Q: The target is a bacterial polymerase nucleotidyl transferase domain-containing protein.

Target sequence: MSKQLDKSTVLNYLKAHTKEFQERYSVEKIGLFGSYAKDTATPDSDIDIFVKMKPSLFDMVAIKEQIEHDLNKKVDIIREHKNIKPLFLQMIQKDVIYVW

Starting binder: SRRFYKRVIKQAKKELGLYVNESEKEGFDAFFKSADDFLNLDKKEIKKNLKKQLSKLDNLADGFSKKDLSKESAEDIKDLLKDIKKIFLLAAKN

Predicted structure:
């Protein structure tokens, strides 16, 4: 019987791929936020990823597609930058769990 | 793949949209509509329309270059526009 994807599975996945993300995509920081980070995810929930990295569109979509393929869930990737609206940043920071 | 290119263009709209005000939104949305239409063309038509699409991208880039932006924002926008150009070139090559 398969289990619902949960917070610890997502976090362990990200931890296991930290070196790869750093070396292939120049990711400086990666974290989980949203419903998975809060343990409120449903089968319809997207995995919400917060990254600090250069604005490389190819790398962002490549990371997104890799996680989606490996975990069989839609991924939304938000890049940390100075133009993030303050309220949105506050919401992310309340929930975010960095894996590095 | 063509699906990957479309996903890159959608991500580009999201990232560049942070720098676009309300008066610029119609032209901005029109560019990204044209980019999606371009990527929906077959290979022969993509090659035929590449020069026109690159000209539209140059016009978008010119609009951003005239904005009063921080050095960091200007560099981010430059990198994002470079990636959009690369997508159009790759679509025409393959």
């Amino acid at each position: 019987m398969s289990k619902q994807l949960d917070k610890s599975t997502v976090l362990n996945y990200l931890k296991a791929h930290t070196k790869e993300f750093q070396e292939r995509y120049s990711v400086e920081k990666i974290g989980l936020f949203g419903s998975y980070a809060k343990d409120t995810a449903t089968p319809d929930s997207d995995i919400d990823i917060f990254v600090k990295m250069k604005p490389s569109l190819f790398d962002m979509v490549a990371i997104k597609e890799q996680i989606e393929h490996d975990l069989n869930k839609k991924v939304d990737i938000i890049r940390e930058h100075k133009n993030i609206k303050p309220l949105f940043l506050q919401m992310i920071q309340k929930d975010v769990i960095y894996v590095w | 793949s063509r699906r990957f290119y479309k996903r890159v263009i959608k991500q580009a709209k999201k990232e560049l949209g942070l720098y676009v005000n309300e008066s610029e939104k119609e032209g901005f949305d029109a560019f990204f509509k044209s980019a999606d239409d371009f990527l929906n063309l077959d290979k022969k038509e993509i090659k035929k329309n590449l020069k026109k699409q690159l000209s539209k991208l140059d016009n978008l880039a010119d609009g951003f270059s005239k904005k009063d932006l921080s050095k960091e924002s200007a560099e981010d926008i430059k990198d994002l526009l470079k990636d959009i150009k690369k997508i159009f070139l790759l679509a025409a090559k393959n």

None of these binders has been made or tested; structures and binding effects alike are predictions.

What happens with the binder mutations R3→K and E72→W?

A: This variant is expected to be a weaker binder, so the starting design remains the template. In binder helix 1, R3 forms a salt bridge with the target's E65 that lysine does not maintain. In helix 4, tryptophan still touches the target's K82 but cannot pair with its charge as E72 does. Lost charge pairing may explain the decline, though the two mutations' effects cannot be separated.

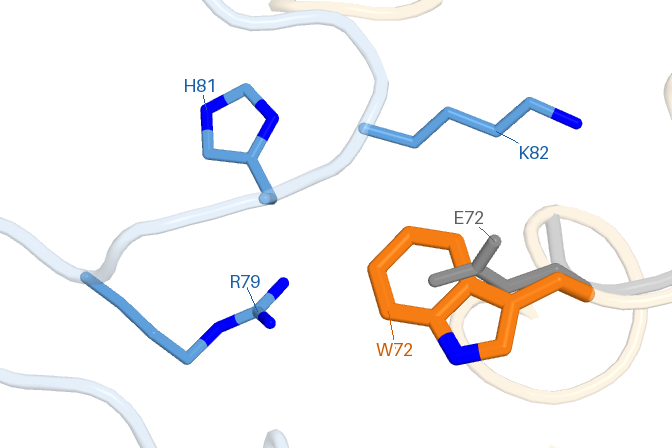
E72→W, with the old side chain in gray, the new one in orange, and target residues R79, H81 and K82 in blue. Here and below, any dashes link polar atoms that lie close in one sampled model; some don't hold up in repeat predictions, and the text doesn't count them.

Q: What about D79→L with L80→M?

A: The pair is expected to give a stronger binder and becomes the template. Both sit in helix 4. D79 only grazes the target's P55, whereas leucine rests against it, plausibly a better match for the nonpolar proline ring. Methionine keeps the contacts of L80 with target residues P55 and L57. Either mutation could supply the gain.

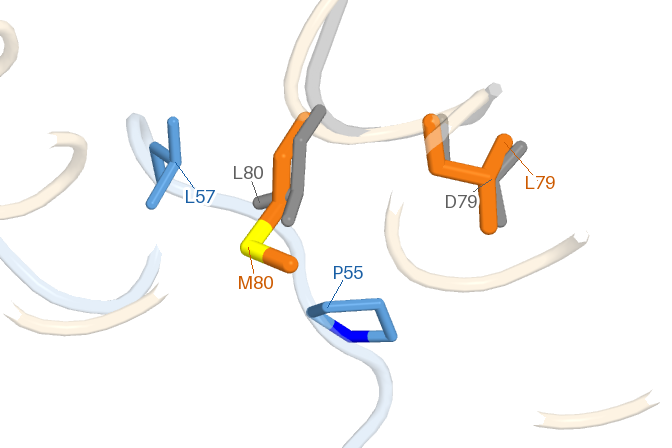
D79→L and L80→M beside target residues P55 and L57.

Q: How do Y19→F and I87→F fare?

A: A weaker binder is predicted, and neither is kept. Position 19 in helix 1 still meets the target's N83, and position 87 in helix 4 still meets its F58, so the contacts do not explain the result. Removing a hydroxyl near polar N83 or adding bulk beside F58 might be responsible.

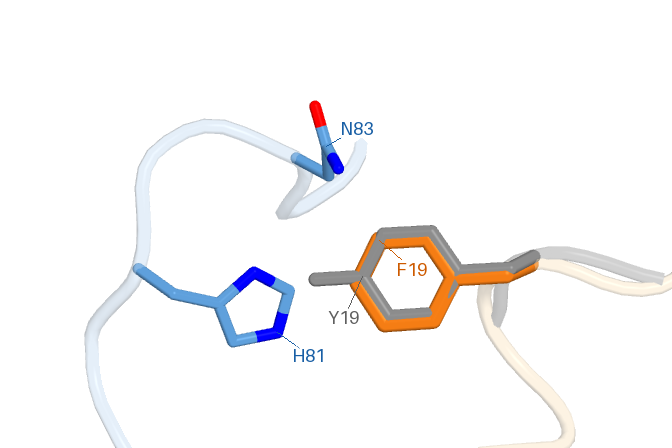
Y19→F near target residues H81 and N83.

Q: And A12→G together with I87→V?

A: This one is expected to be a stronger binder, and both mutations carry forward. Glycine in helix 1 gives up most of alanine's contact with the target's L57, while valine stays against its F58. Elsewhere, binder R7 now reaches target V61, and binder I84 reaches target L57. The smaller side chains may let the two helices settle more snugly, although neither can be credited alone.

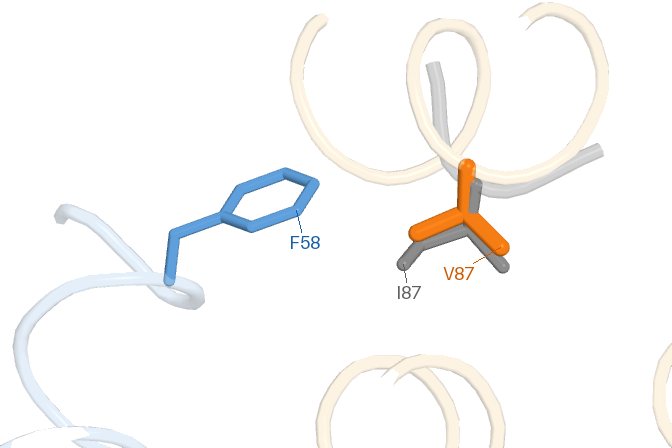
I87→V next to the target's F58.

Q: What follows from Q11→I and V87→F?

A: The variant is expected to be a much weaker binder, so the template stays. Q11 in helix 1 lies against target residues L57, M60 and V61 and hydrogen-bonds to K64. Isoleucine retains only M60 and V61. Binder E15 also loses target L57, though binder R7 gains contact with target K64. Phenylalanine at 87 still touches the target's F58, but it now appears in two unfavorable pairs, suggesting that the ring is too large there.

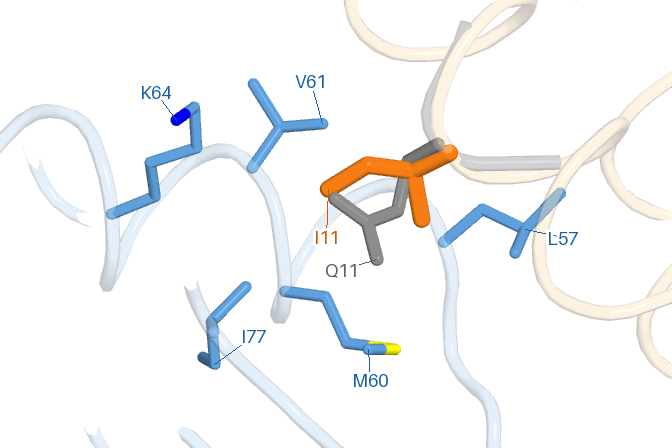
Q11→I among target residues L57, M60, V61, K64 and I77.

Q: How does I84→S with K86→R compare?

A: Predicted binding is about the same, and the template is unchanged. In helix 4, serine largely loses the contact between I84 and the target's L57, while arginine leans on the target's F58 as lysine does. Both basic residues have a long carbon stem, which may be what suits that ring.

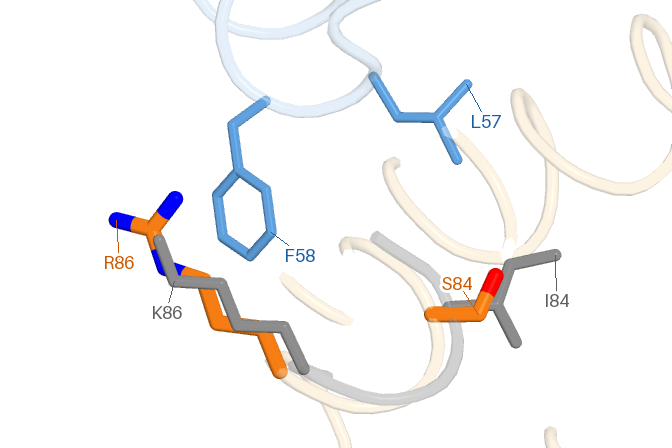
K86→R and I84→S with target residues L57 and F58.

Q: What if R3→K is paired with L79→F?

A: No real change in binding is expected, and neither mutation is adopted. Lysine again drops the salt bridge to the target's E65, while phenylalanine keeps target P55 and extends to S56. Either the bridge matters little or the larger ring compensates for its loss.

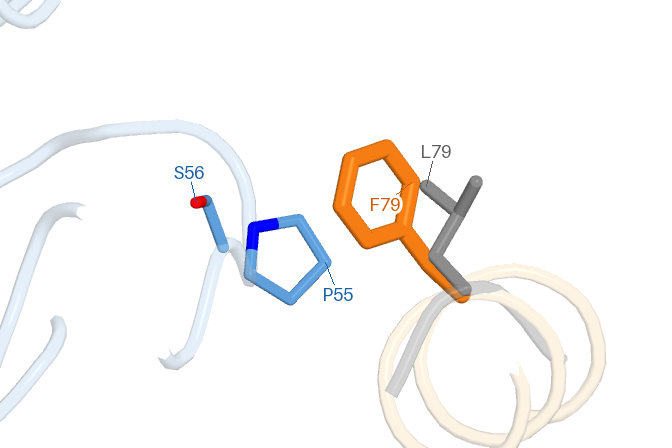
L79→F beside target residues P55 and S56.

Q: What does L18→A do by itself?

A: It is expected to make a stronger binder, and this variant takes over as the template. L18 in helix 1 presses against the target's H81, whereas alanine only brushes H81 and N83. No substantial new contact accounts for the gain. One possibility is that a bulky hydrophobic side chain fits poorly beside this polar target loop.

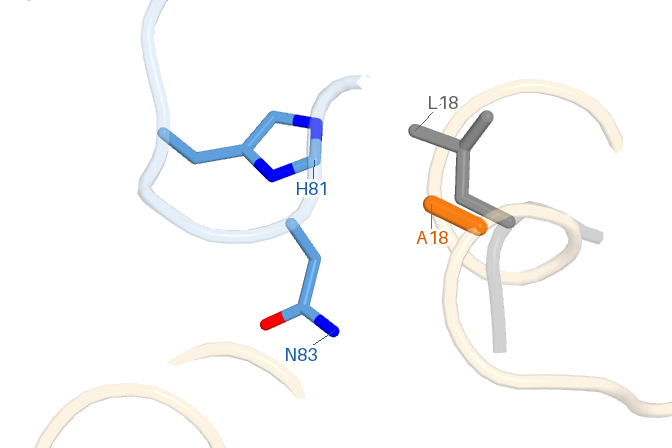
L18→A near target residues H81 and N83.

Q: And M80→R?

A: The prediction is a weaker binder, so methionine stays. Arginine keeps the contacts with target P55 and L57 and adds a hydrogen bond to the P55 backbone, but it brings a positive charge close to the target's R79. Although binder Q11 gains contact with target L57, binder K14, D76 and I84 lose contacts with target I77, P55 and L57, respectively. Repulsion and disturbed packing probably outweigh the new bond.

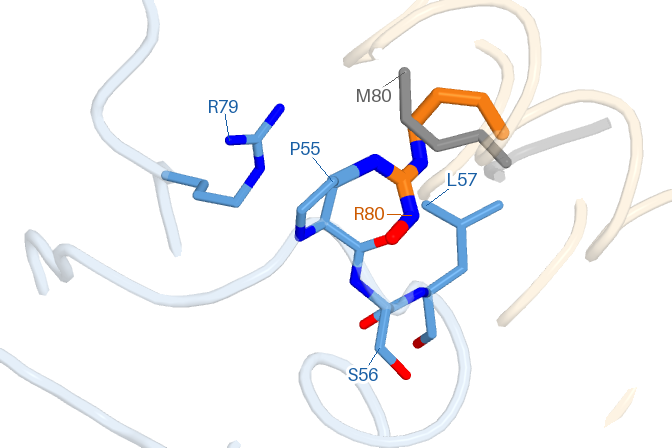
M80→R with target residues P55, S56, L57 and R79.

Q: Where do F4→Y and E72→Y lead?

A: They are expected to yield a weaker binder and are set aside. In helix 1, tyrosine 4 keeps target F58 and V61 and hydrogen-bonds to the F58 backbone, but loses E65. Tyrosine 72 meets the target's N83, giving up the contact and salt bridge with K82. The links from binder R3 to target E65 and from binder Q11 to target K64 also disappear. Both aromatic replacements of E72 accompany a decline, hinting that its charge is useful, though neither occurs alone.

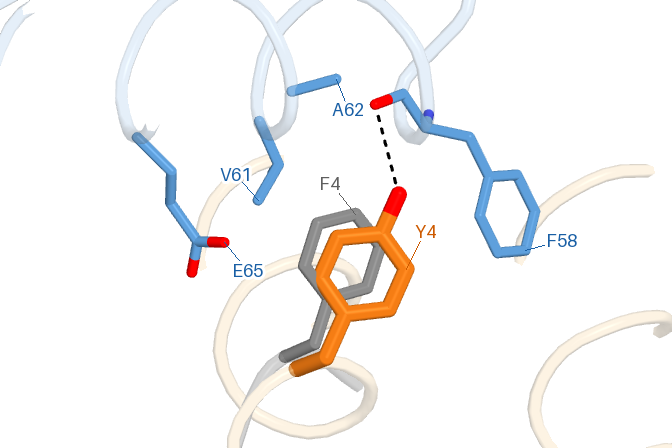
F4→Y among target residues F58, V61, A62 and E65.

Q: What comes of R7→E and A74→K?

A: Binding is expected to be much the same, leaving the template in place. R7 in helix 1 forms salt bridges with the target's E65 and E68 but sits near its positive K64. Glutamate reverses this, pairing with K64 while lying near negative E65. On such a mixed surface the exchange may balance out. Binder Q11 loses its bond to target K64, and binder K14 gains contact with target I78. Position 74 in helix 4 has no lasting target contact either way.

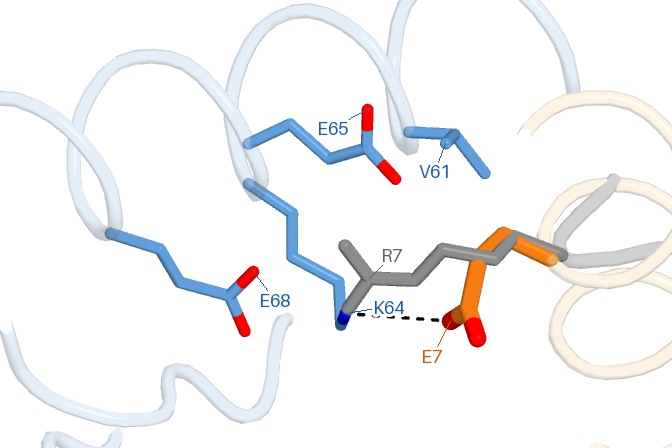
R7→E facing target residues V61, K64, E65 and E68.

Q: How about Q11→M with I46→Y?

A: This variant is predicted to bind about as well as the template and does not replace it. Methionine keeps target M60 and V61, trading the hydrogen bond to K64 for contact with I77. Position 46 in helix 3 stays off the interface. The bond therefore seems dispensable, and the large drop with Q11→I and V87→F may owe more to isoleucine's branched shape or to the phenylalanine.

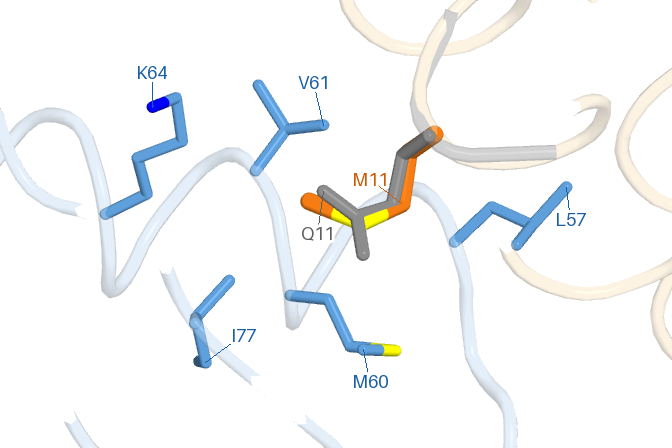
Q11→M among target residues L57, M60, V61, K64 and I77.

Q: What is the effect of S23→F and L54→A?

A: Expected binding hardly moves, and neither is retained. These binder positions lie in helices 2 and 3, respectively, and make no persistent contact with the target before or after mutation, which fits the neutral result.

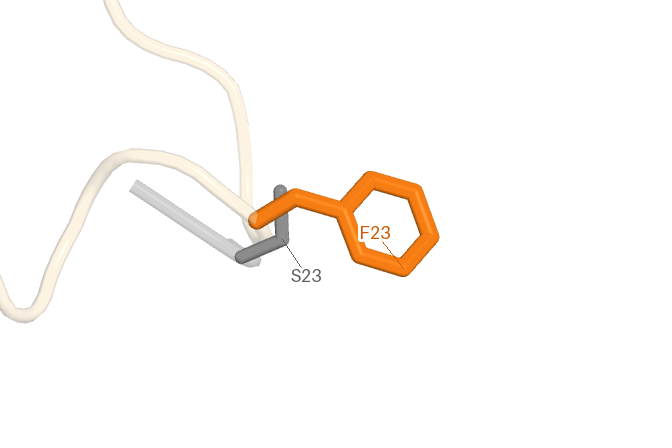
S23→F, with no target residue near enough to be drawn.

Q: And D83→F?

A: It is expected to be neither a stronger nor a weaker binder, so the template stands. D83 in helix 4 touches target L57 and F58 and hydrogen-bonds to the L57 backbone. Phenylalanine loses that bond but covers S56 as well. Binder F4 and E15 lose contact with target E65 and L57, respectively. The broader ring may offset these losses, or they may simply cost little.

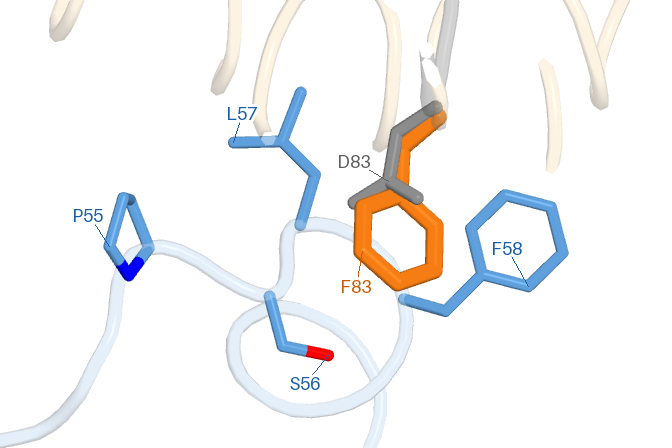
D83→F beside target residues P55, S56, L57 and F58.

Q: How does R7→Y turn out?

A: The prediction is again level with the template, which keeps its arginine. Tyrosine lies along target V61, K64 and E65, giving up the salt bridges but also removing the like charge near K64, so the effects may cancel. Binder Q11 swaps its bond to target K64 for contact with L57, binder E15 gains packing with target R79, and binder E72 loses packing with target K82.

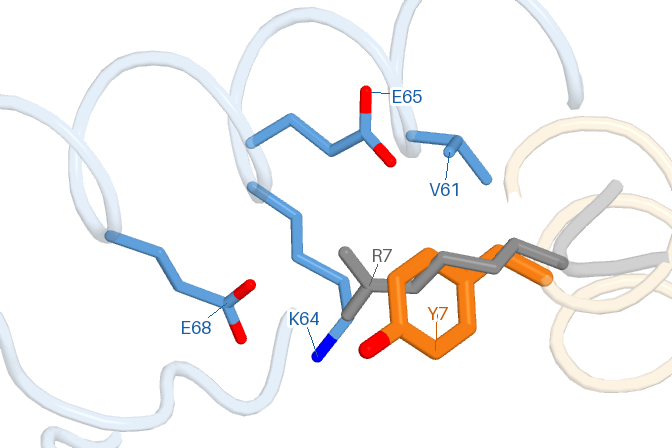
R7→Y facing target residues V61, K64, E65 and E68.

Q: What about R7→K combined with M80→L?

A: Similar binding is expected, and the pair is not carried forward. Lysine keeps target V61 and the salt bridge to E65, but not the one to E68. Leucine meets target P55 and L57 just as methionine does. Binder R3, Q11 and K14 lose polar links, while Q11 and E15 gain packing. The tolerance for leucine suggests that D79→L matters more in the earlier pairing with L80→M, though no variant isolates it.

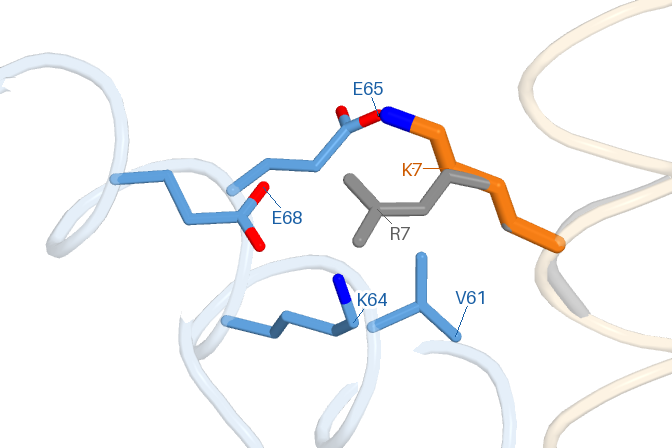
R7→K facing target residues V61, K64, E65 and E68.

Q: What happens with D83→G?

A: Predicted binding is essentially unchanged, as is the template. Glycine loses the hydrogen bond and packing with target L57 and only skims F58. Binder I84 also loses target L57, while binder L79 picks up target K54. With both glycine and phenylalanine tolerated, D83 appears less important than its contacts suggest.

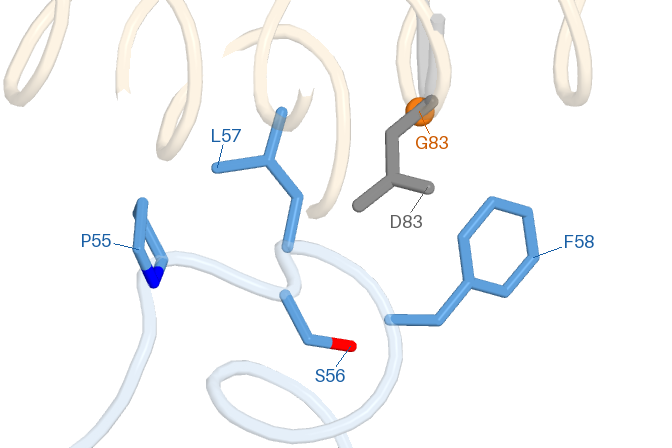
D83→G beside target residues P55, S56, L57 and F58.

Q: And D36→E with E45→G?

A: This variant is expected to be a comparable binder, and the template stays as it is. Binder position 36 in helix 2 and position 45 in helix 3 have no stable contact with the target in either form, which probably explains the lack of effect.

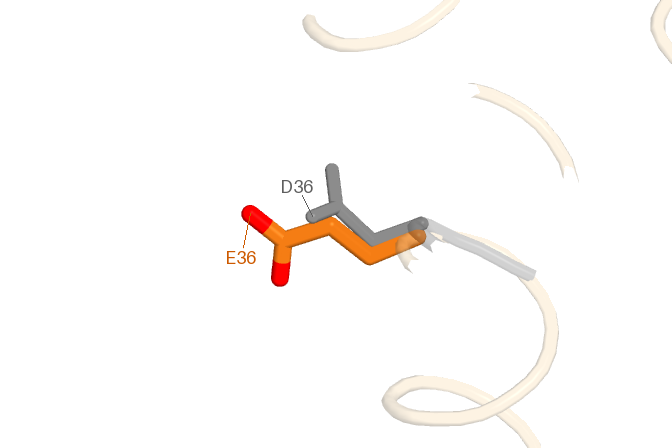
D36→E, with no target residue close enough to appear.

Q: Which design is best overall?

A: The template carrying A12→G, L18→A, D79→L, L80→M and I87→V. It is expected to be a much stronger binder than the starting design, and its interface is predicted with confidence.

Its sequence: SRRFYKRVIKQGKKELGAYVNESEKEGFDAFFKSADDFLNLDKKEIKKNLKKQLSKLDNLADGFSKKDLSKESAEDIKLMLKDIKKVFLLAAKN

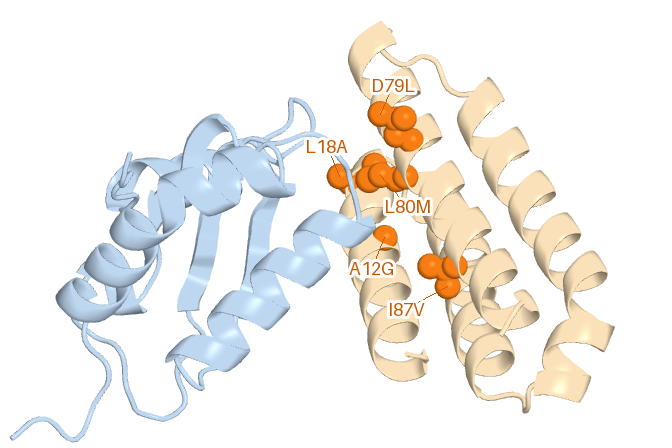
The whole final complex, with the target in pale blue, the binder in pale orange, and side chains that differ from the start as orange spheres.

Q: What does this target want from a binder?

A: The predictions favor closely fitted, largely nonpolar cover for the target's P55, L57, F58, M60 and V61. Binder helix 1 supplies F4, V8 and Q11, where methionine also fits. Helix 4 supplies L79, M80, I84, V87, L90 and the stem of K86. Hydrophobic residues suit 79 and 80, while small ones are favored elsewhere: alanine at 18, and glycine at 12 together with valine at 87.

Around that patch, the best design pairs opposite charges: binder R3 and R7 with target E65, R7 also with target E68, binder K14 with target D76, binder E15 and D76 with target R79, and binder E72 with target K82. Binder positions 7 and 83 accept very different side chains, and the mutations in helices 2 and 3 show little effect.

The predictions disfavor arginine at binder position 80 and, on the less certain evidence of paired mutations, phenylalanine at 87, isoleucine at 11 and aromatic residues at 72. Overall, they favor side chains that match the local space and charge over added bulk or an extra hydrogen bond.